Researcher: The target is the protein component of bacterial ribonuclease P: MPAGREGASVFLPDSLRQFRLPRKCLLKKNQDFVTVYRHGRRVHGAGFSIIFLENGRECSRIGISISRKIKGAVVRNRIKRIFRESFRLQRDTYPRGADIVISVRPGFSVDSPARISKAVERVLKEESG

The starting antibody Fv is: VH: QVQLQESGPGLVKPSETLSLTCTVSGFSVDSYANHWVRQAPGKGLEWLGVIVEEGLTSYNTPFTSRLTISVDTSKNQFSLKLSSVTAADTAVYYCARERDLAFDHWGQGTLVTVSS VL: EIVLTQSPDFQSVTPKEKVTITCRASQSVGSYLHWYQQKPDQSPKLLIKHASTLASGIPSRFSGSGSGTDFTLTINSLEAEDAATYYCQQDSKPPLTFGQGTKLEIK

Computed backbone of the complex, before any changes:
């Protein structure tokens, strides 16, 4: 009798565990955001900026800062989810060993994690050249 | 030209809230990190806190429970509120702009005296 | 937090002489160290940023050197207008901190 995948989130294979986004990989404290804004290197995409600073940790941390001109809790939460999913699934696209702030501005129009991962890759690839 | 100017009451009673405003010109307040620094009479400089371009703040450890720094972009101002003041809070208060991590422009300073 | 200790606390100096002020950090600040001049009853004024870069409009008689924990501000030929208190300040790690100051007076 084959076993179903009931409770699948508890039984993720080891190869998929690397795509988890633990709370320690989220940038949460205002001081940490402020440090990245002040000291970080900035790269710019369409309607967003990536600001990042080497952190000396094993994992990168991501935080999303959304312009107050972007109204509505649903829209703001979706933007946060898109970037967090992009980071979770495509972590090697993002700067390694860094605290990363995504600064989202009016005019941001990307609405899927896959599209934002490509946009992030393009912006960061230009900087490594 | 870049200018910063502090304004607010020069006398505050103990236990009340010290409130100051820094009016800036020659730059947009939300385009730079901006700081508050104070100097007790005859003493050295003490950093209080910073507000960055997205309105996020970071405060010096002794002030985390009493200090609020805020920004009003429509007036090109940022402000300081320090609650529950005592005589130890008597100082000249400066606002300053950060550029390249250094404080390249300072306000003239305003003396705030905490006294009954 | 990073403590900055300046030396000397006070110095009485003769015009035209070379003056050296030191700043020692309790842990490395790299090159994230700045120097300010404060004349009596005035706001601080940026002199040197990033240990050695002269700020705009500052006379070339001022210079800075050092990295890590030991930093020096030098005035090569002191002028009367240089009578002031000098502060070092680090920006490597919050909270931002200042040295206690070095007061220079003219003999």
């Amino acid at each position: 009798m084959p076993a179903g995948r009931e409770g699948a989130s508890v039984f993720l294979p080891d190869s998929l565990r690397q795509f988890r986004l633990p709370r320690k990989c989220l940038l949460k404290k205002n001081q940490d955001f402020v440090t990245v804004y002040r000291h970080g290197r900035r790269v710019h995409g369409a309607g967003f900026s990536i600001i990042f600073l080497e952190n000396g940790r094993e994992c990168s941390r991501i935080g999303i800062s959304i312009s107050r001109k972007i109204k509505g809790a649903v829209v703001r939460n979706r933007i946060k989810r898109i970037f967090r999913e992009s980071f979770r699934l495509q972590r090697d696209t993002y700067p390694r060993g860094a605290d990363i702030v995504i600064s989202v501005r009016p005019g941001f129009s990307v609405d899927s994690p896959a599209r934002i991962s490509k946009a992030v890759e393009r912006v960061l690839k230009e900087e490594s050249g | 030209q870049v200018q910063l100017q502090e304004s607010g009451p020069g006398l505050v009673k103990p236990s009340e809230t010290l409130s100051l405003t820094c009016t800036v010109s020659g730059f947009s307040v939300d385009s730079y990190a901006n700081h508050w620094v104070r100097q007790a009479p005859g003493k050295g400089l003490e950093w209080l806190g910073v507000i960055v371009e997205e309105g996020l703040t970071s405060y010096n450890t002794p002030f985390t429970s009493r200090l609020t720094i805020s920004v009003d972009t429509s007036k090109n101002q940022f402000s300081l509120k320090l609650s529950s003041v005592t005589a130890a809070d008597t100082a000249v208060y400066y606002c300053a702009r950060e550029r390249d991590l250094a404080f390249d422009h300072w306000g003239q300073g305003t003396l705030v005296t905490v006294s009954s | 937090e990073i403590v900055l200790t300046q030396s000397p606390d006070f110095q009485s100096v003769t015009p035209k002489e070379k003056v050296t002020i030191t700043c020692r950090a309790s842990q490395s600040v790299g090159s994230y160290l700045h120097w300010y001049q404060q004349k009596p009853d005035q706001s601080p004024k940026l002199l040197i940023k990033h240990a050695s870069t002269l700020a705009s409009g500052i006379p070339s008689r001022f210079s800075g050197s050092g990295s890590g924990t030991d930093f020096t501000l030098t005035i090569n030929s002191l002028e009367a207008e240089d009578a002031a208190t000098y502060y070092c300040q680090q920006d490597s790690k919050p909270p931002l901190t200042f040295g206690q100051g070095t007061k220079l007076e003219i003999k």

Modeller: Every structure and effect on binding here is a computational prediction, not a measurement.

Researcher: Numbering sequentially along each chain, the first mutant is heavy H35E+T57V. Heavy His35 grazes target Arg38, and heavy Thr57 brushes target Asn30 and Val34. What is the predicted binding consequence?

Modeller: Decline, and a large one. The mutant cannot be placed reliably, so its contacts are unknown. Heavy position 35 usually faces inward, where a charge may be costly even near an arginine.

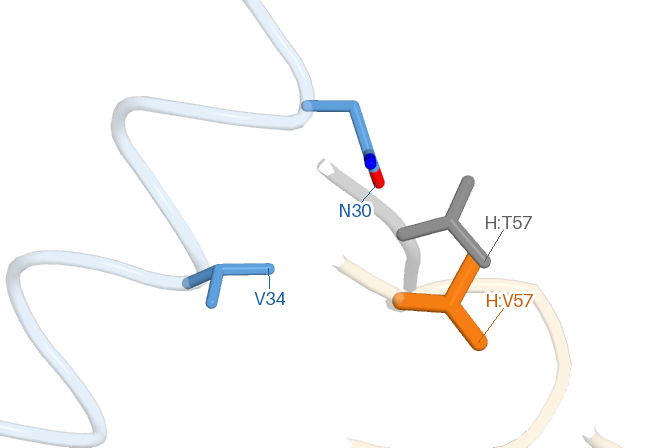
Heavy T57V is shown by target Asn30 and Val34, with the old side chain gray, the new one orange and target residues blue. Each close-up shows one of several predicted models, with close polar atoms joined by dashes; only those that persist from model to model count as bonds in the text.

Researcher: Next is heavy G55E+E98Q with light L96E. Heavy Glu98 forms a salt bridge with target Arg38, light Leu96 skims that arginine, and heavy Gly55 skims target Arg68. Is this predicted to improve binding, or is it a liability?

Modeller: It's a severe liability, with no dependable binding geometry. Glutamine cannot preserve the salt bridge, and the new light-chain glutamate apparently fails to substitute for it.

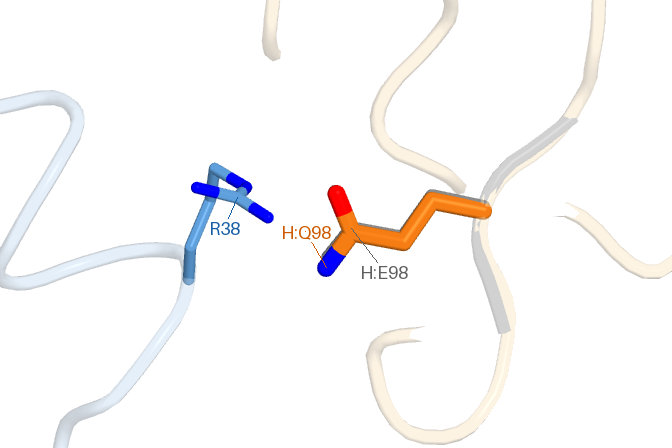
Heavy E98Q is overlaid on the incumbent's pose beside target Arg38.

Researcher: Heavy G55E with light P94A replaces the glycine near target Arg68 and a proline resting against target Gln31. What net effect is expected?

Modeller: A large net loss in predicted binding, and the placement is uncertain. An acid near an arginine sounds attractive, but glycine may allow a turn that heavy CDR2 needs. The proline change could also contribute.

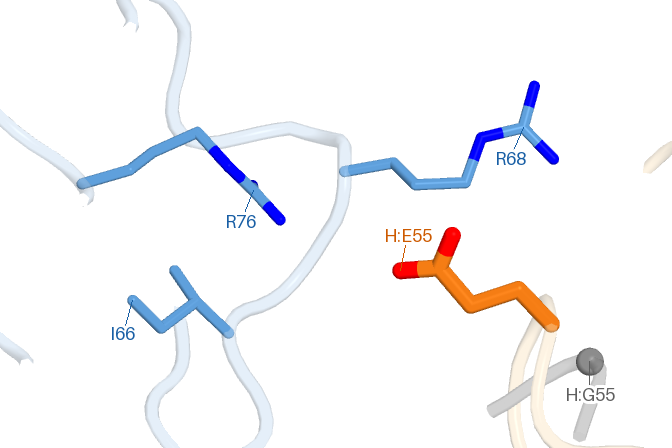
Heavy G55E appears with target Ile66, Arg68 and Arg76.

Researcher: In heavy V50Y+L101T, the original valine just reaches target Val34, while the leucine lies against target Arg38 and His39. Which word describes the computed effect on binding?

Modeller: Decline, by a wide margin. No trustworthy complex emerges. Tyrosine may crowd the floor of the site, and threonine is probably too short to cover those target side chains as leucine does.

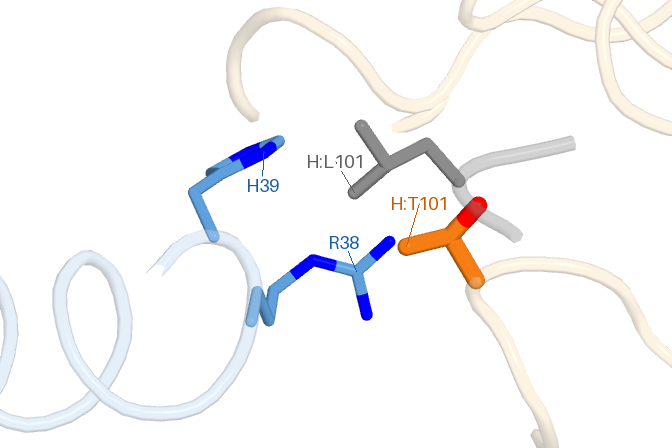
Heavy L101T is drawn with target Arg38 and His39.

Researcher: Consider heavy A33W+E53M+L56I. Heavy Ala33 grazes target Arg38, heavy Glu53 meets target Tyr37 and pairs with Arg42, and heavy Leu56 covers target Phe33 and Tyr37. Improvement or liability?

Modeller: A major predicted liability, leaving the contacts unresolved. Methionine gives up a salt bridge and tryptophan adds considerable bulk. Either could be responsible, as could isoleucine's different branching.

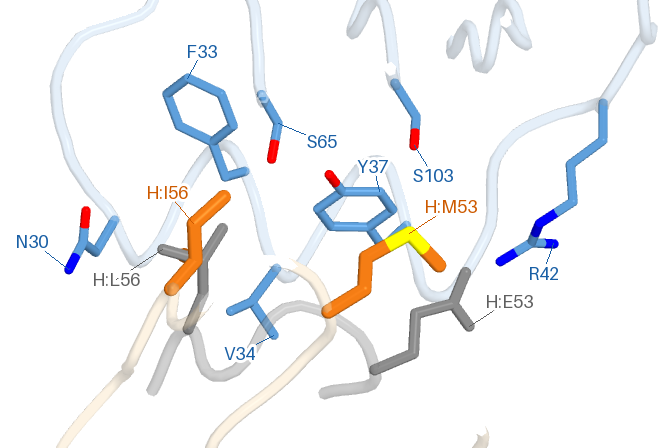
Heavy L56I and E53M are shown with target residues including Phe33, Tyr37 and Arg42.

Researcher: Heavy E98R with light D91N alters both acids that form salt bridges with target Arg38. What is the net effect?

Modeller: A steep net loss in modelled binding, without a credible docked arrangement. One negative charge is neutralized and the other reversed, so a pocket suited to arginine probably now repels it.

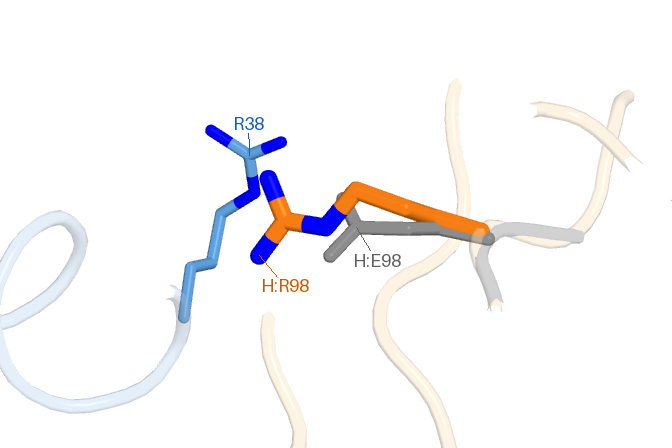
Heavy E98R is superimposed on the incumbent's pose next to target Arg38.

Researcher: Now take heavy E54W+S58I. Heavy Glu54 lightly contacts target Tyr37, Ser65, Ser67, Arg68 and Ser103, and heavy Ser58 sits against target Val34. What is the prediction?

Modeller: Decline, a sharp one. How this mutant would sit is unclear. Both replacements are larger and hydrophobic, and the site may lack room for one or both.

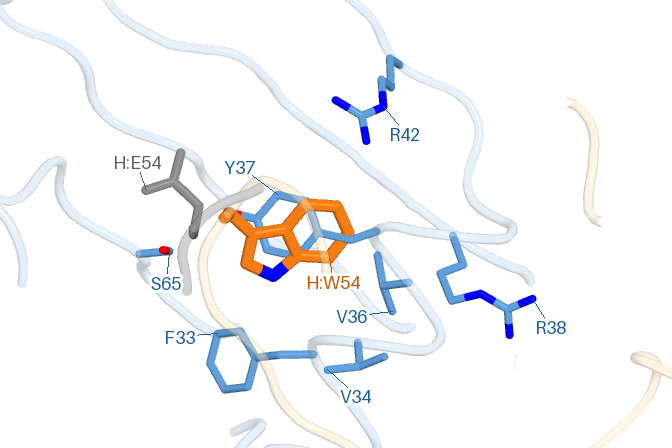
Heavy E54W is laid onto the incumbent's pose, with target residues including Tyr37, Arg42 and Ser65.

Researcher: Heavy A33P with light K93G replaces the alanine at the edge of target Arg38 and a lysine with no lasting target contact. Does that help or hurt?

Modeller: It improves predicted binding, and this mutant replaces the starting design as the incumbent. Heavy Pro33 presses against target Arg38, and heavy Glu54 gains a hydrogen bond to the backbone of target Arg68. Light Gly93 makes no persistent contact. The proline ring may fill space beside the arginine, though its contribution cannot be separated from the glycine's.

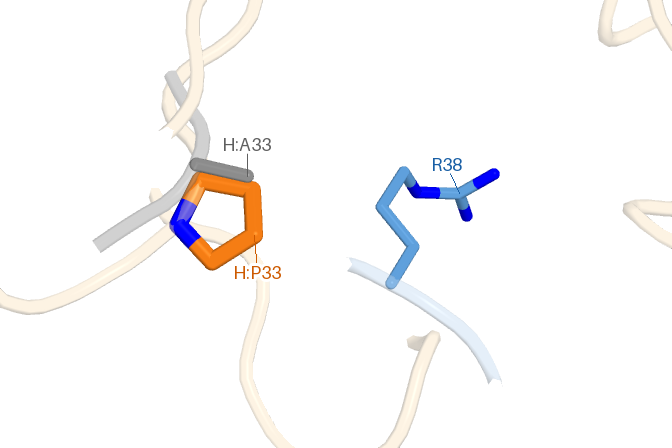
Heavy A33P is shown beside target Arg38.

Researcher: On that incumbent comes heavy E54P+E98M with light L96I. Heavy Glu54 has that hydrogen bond and rests on target Ser67. Heavy Glu98 pairs with target Arg38, which light Leu96 brushes. What is the net result?

Modeller: A large net loss in expected binding, with no reliable structure. Removing the charge at heavy position 98 is again a likely cause, and proline may also distort heavy CDR2.

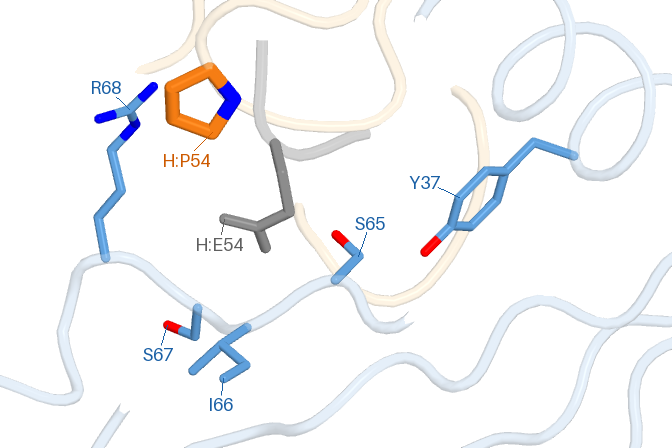
Heavy E54P appears with target Tyr37 and Ser65 through Arg68.

Researcher: Heavy E54D+L56Y shortens the glutamate at target Ser67 and Arg68 and enlarges the leucine on target Phe33 and Tyr37. A verdict on the modelled consequence?

Modeller: Decline, and a substantial one. The new contacts cannot be trusted. Tyrosine may be too bulky for an aromatic patch that accommodates leucine, although the aspartate's role is not isolated.

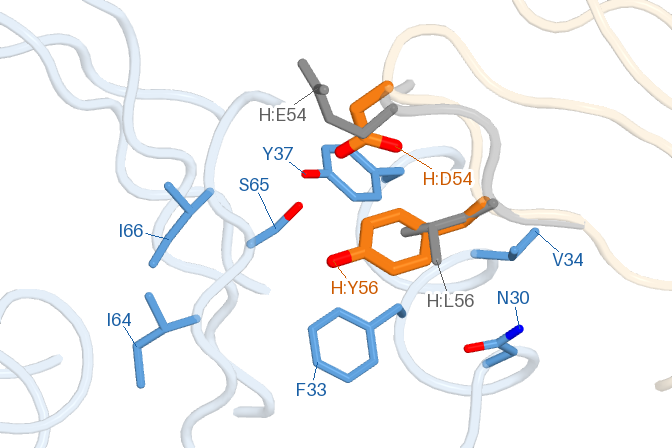
Heavy L56Y and E54D are overlaid on the incumbent's pose, with target residues including Phe33, Tyr37 and Ser65.

Researcher: What about heavy E54A+S58N with light P94T? The glutamate contacts target Ser67 and Arg68, the serine target Val34, and the proline target Gln31. Benefit or liability?

Modeller: A serious liability for predicted binding, and no convincing placement results. Asparagine may fit poorly where the small serine meets the target helix, but this mutant alone cannot assign blame.

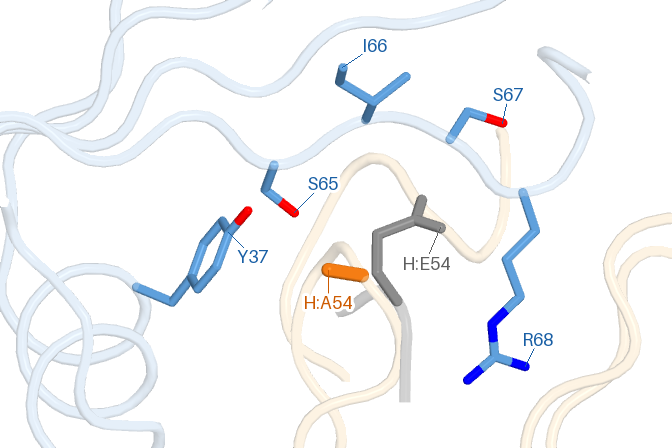
Heavy E54A is drawn with target Tyr37 and Ser65 through Arg68.

Researcher: Heavy V52A+S58N with light P94T repeats the changes facing target Val34 and Gln31, and trims a valine nestled among target Val34, Tyr37 and Arg38. What happens on balance?

Modeller: A large net loss in computed binding, with the geometry in doubt. Alanine probably leaves a hollow at the center of the interface, and the two repeated changes remain suspects.

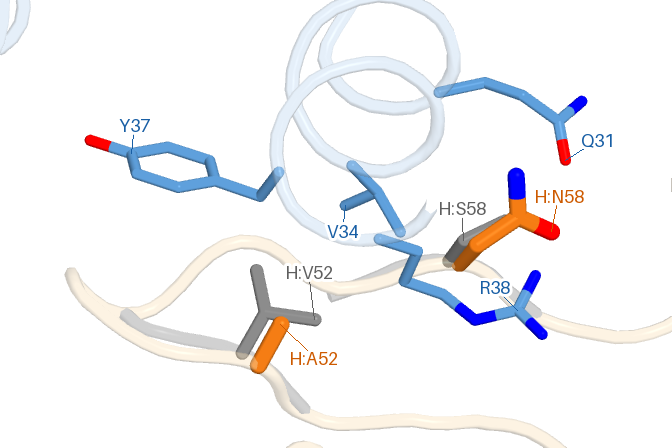
Heavy V52A and S58N are superimposed on the incumbent's pose with target Gln31, Val34, Tyr37 and Arg38.

Researcher: Heavy V52L+E53Y enlarges that same valine and replaces the glutamate touching target Tyr37 and Arg42. What is the prediction?

Modeller: Decline, again large, with no well-defined complex. Leucine may overfill the valine's niche, while tyrosine cannot supply the charge that complements target Arg42.

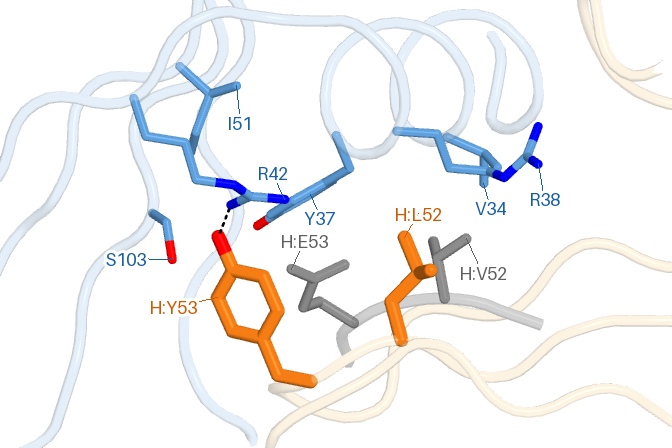
Heavy V52L and E53Y appear with target residues including Val34, Tyr37, Arg38 and Arg42.

Researcher: Light Y32P+P94T replaces a tyrosine lying against target His39 and the proline against target Gln31. Does it improve binding, or is it a liability?

Modeller: It improves predicted binding and becomes the incumbent. Light Pro32 has no consistent target contact, and light Thr94 only grazes target Gln31, so the contacts do not explain the gain. Since light P94T is tolerated here, suspicion in the earlier mutants carrying it shifts toward heavy S58N.

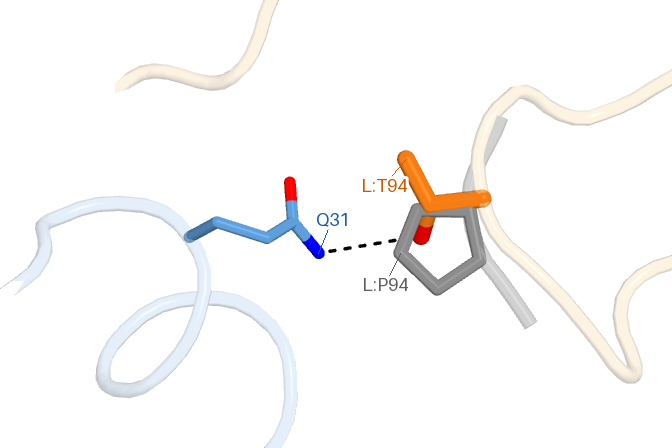
Light P94T is shown beside target Gln31.

Researcher: Take heavy E54A+T57S with light P95E. Heavy Glu54 meets target Ser67 and the Arg68 backbone, heavy Thr57 brushes target Asn30 and Val34, and light Pro95 has no regular target contact. What is the net effect on the incumbent?

Modeller: A net gain in predicted binding, so these changes are kept. Heavy Ala54 gives up the hydrogen bond and settles against target Tyr37. Heavy Ser57 keeps the same faint contacts, and light Glu95 has no stable target partner. Elsewhere, hydrogen bonds form from light Asp91 to target His39 and from the light Gly93 backbone to target Thr35. Removing the proline may let light CDR3 adjust, but no single change can claim the gain.

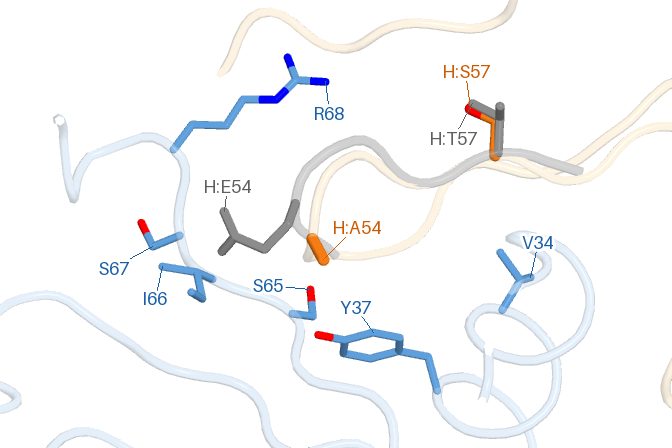
Heavy E54A and T57S are drawn with target residues including Val34, Tyr37, Ser67 and Arg68.

Researcher: Which design is best overall?

Modeller: The one combining heavy A33P+E54A+T57S with light Y32P+K93G+P94T+P95E. It has a confidently modelled interface and is predicted to bind far better than the start: VH: QVQLQESGPGLVKPSETLSLTCTVSGFSVDSYPNHWVRQAPGKGLEWLGVIVEAGLSSYNTPFTSRLTISVDTSKNQFSLKLSSVTAADTAVYYCARERDLAFDHWGQGTLVTVSS VL: EIVLTQSPDFQSVTPKEKVTITCRASQSVGSPLHWYQQKPDQSPKLLIKHASTLASGIPSRFSGSGSGTDFTLTINSLEAEDAATYYCQQDSGTELTFGQGTKLEIK

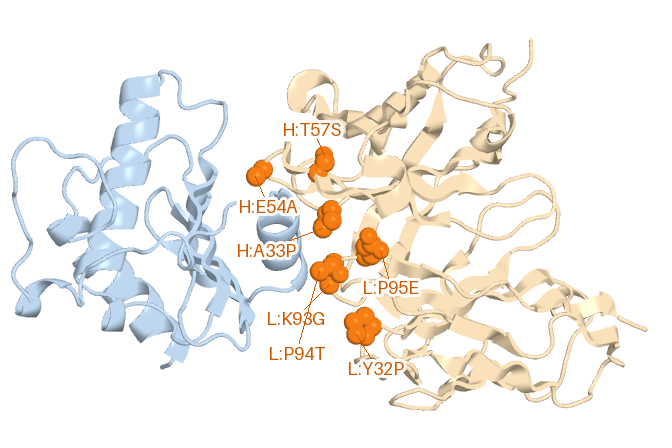
The whole final complex shows the target in pale blue, the binder in pale orange, and side chains that differ from the start as orange spheres.

Researcher: What does this target want from a binder?

Modeller: The predictions favor an acidic pocket with nonpolar walls around target Arg38. Heavy Glu98 and light Asp91 supply the charges, while heavy Pro33, Val50, Val52 and Leu101 enclose the side chain. Another acid, heavy Glu53, pairs with target Arg42.

Along the target helix, they favor modest side chains: heavy Leu56 on target Phe33, heavy Ser58 on target Val34, heavy Ala54 on target Tyr37, and heavy Val52 against both of the last two. Light CDR3 adds hydrogen bonds to target Thr35 and His39, and its positions 93 to 95 leave room for variation.

They argue against removing those three acids, adding large aromatics near the helix, resizing heavy Val52, enlarging heavy Ser58, or putting glutamate at heavy position 35 or 55. Every mutant combines changes, so each of these preferences remains an inference.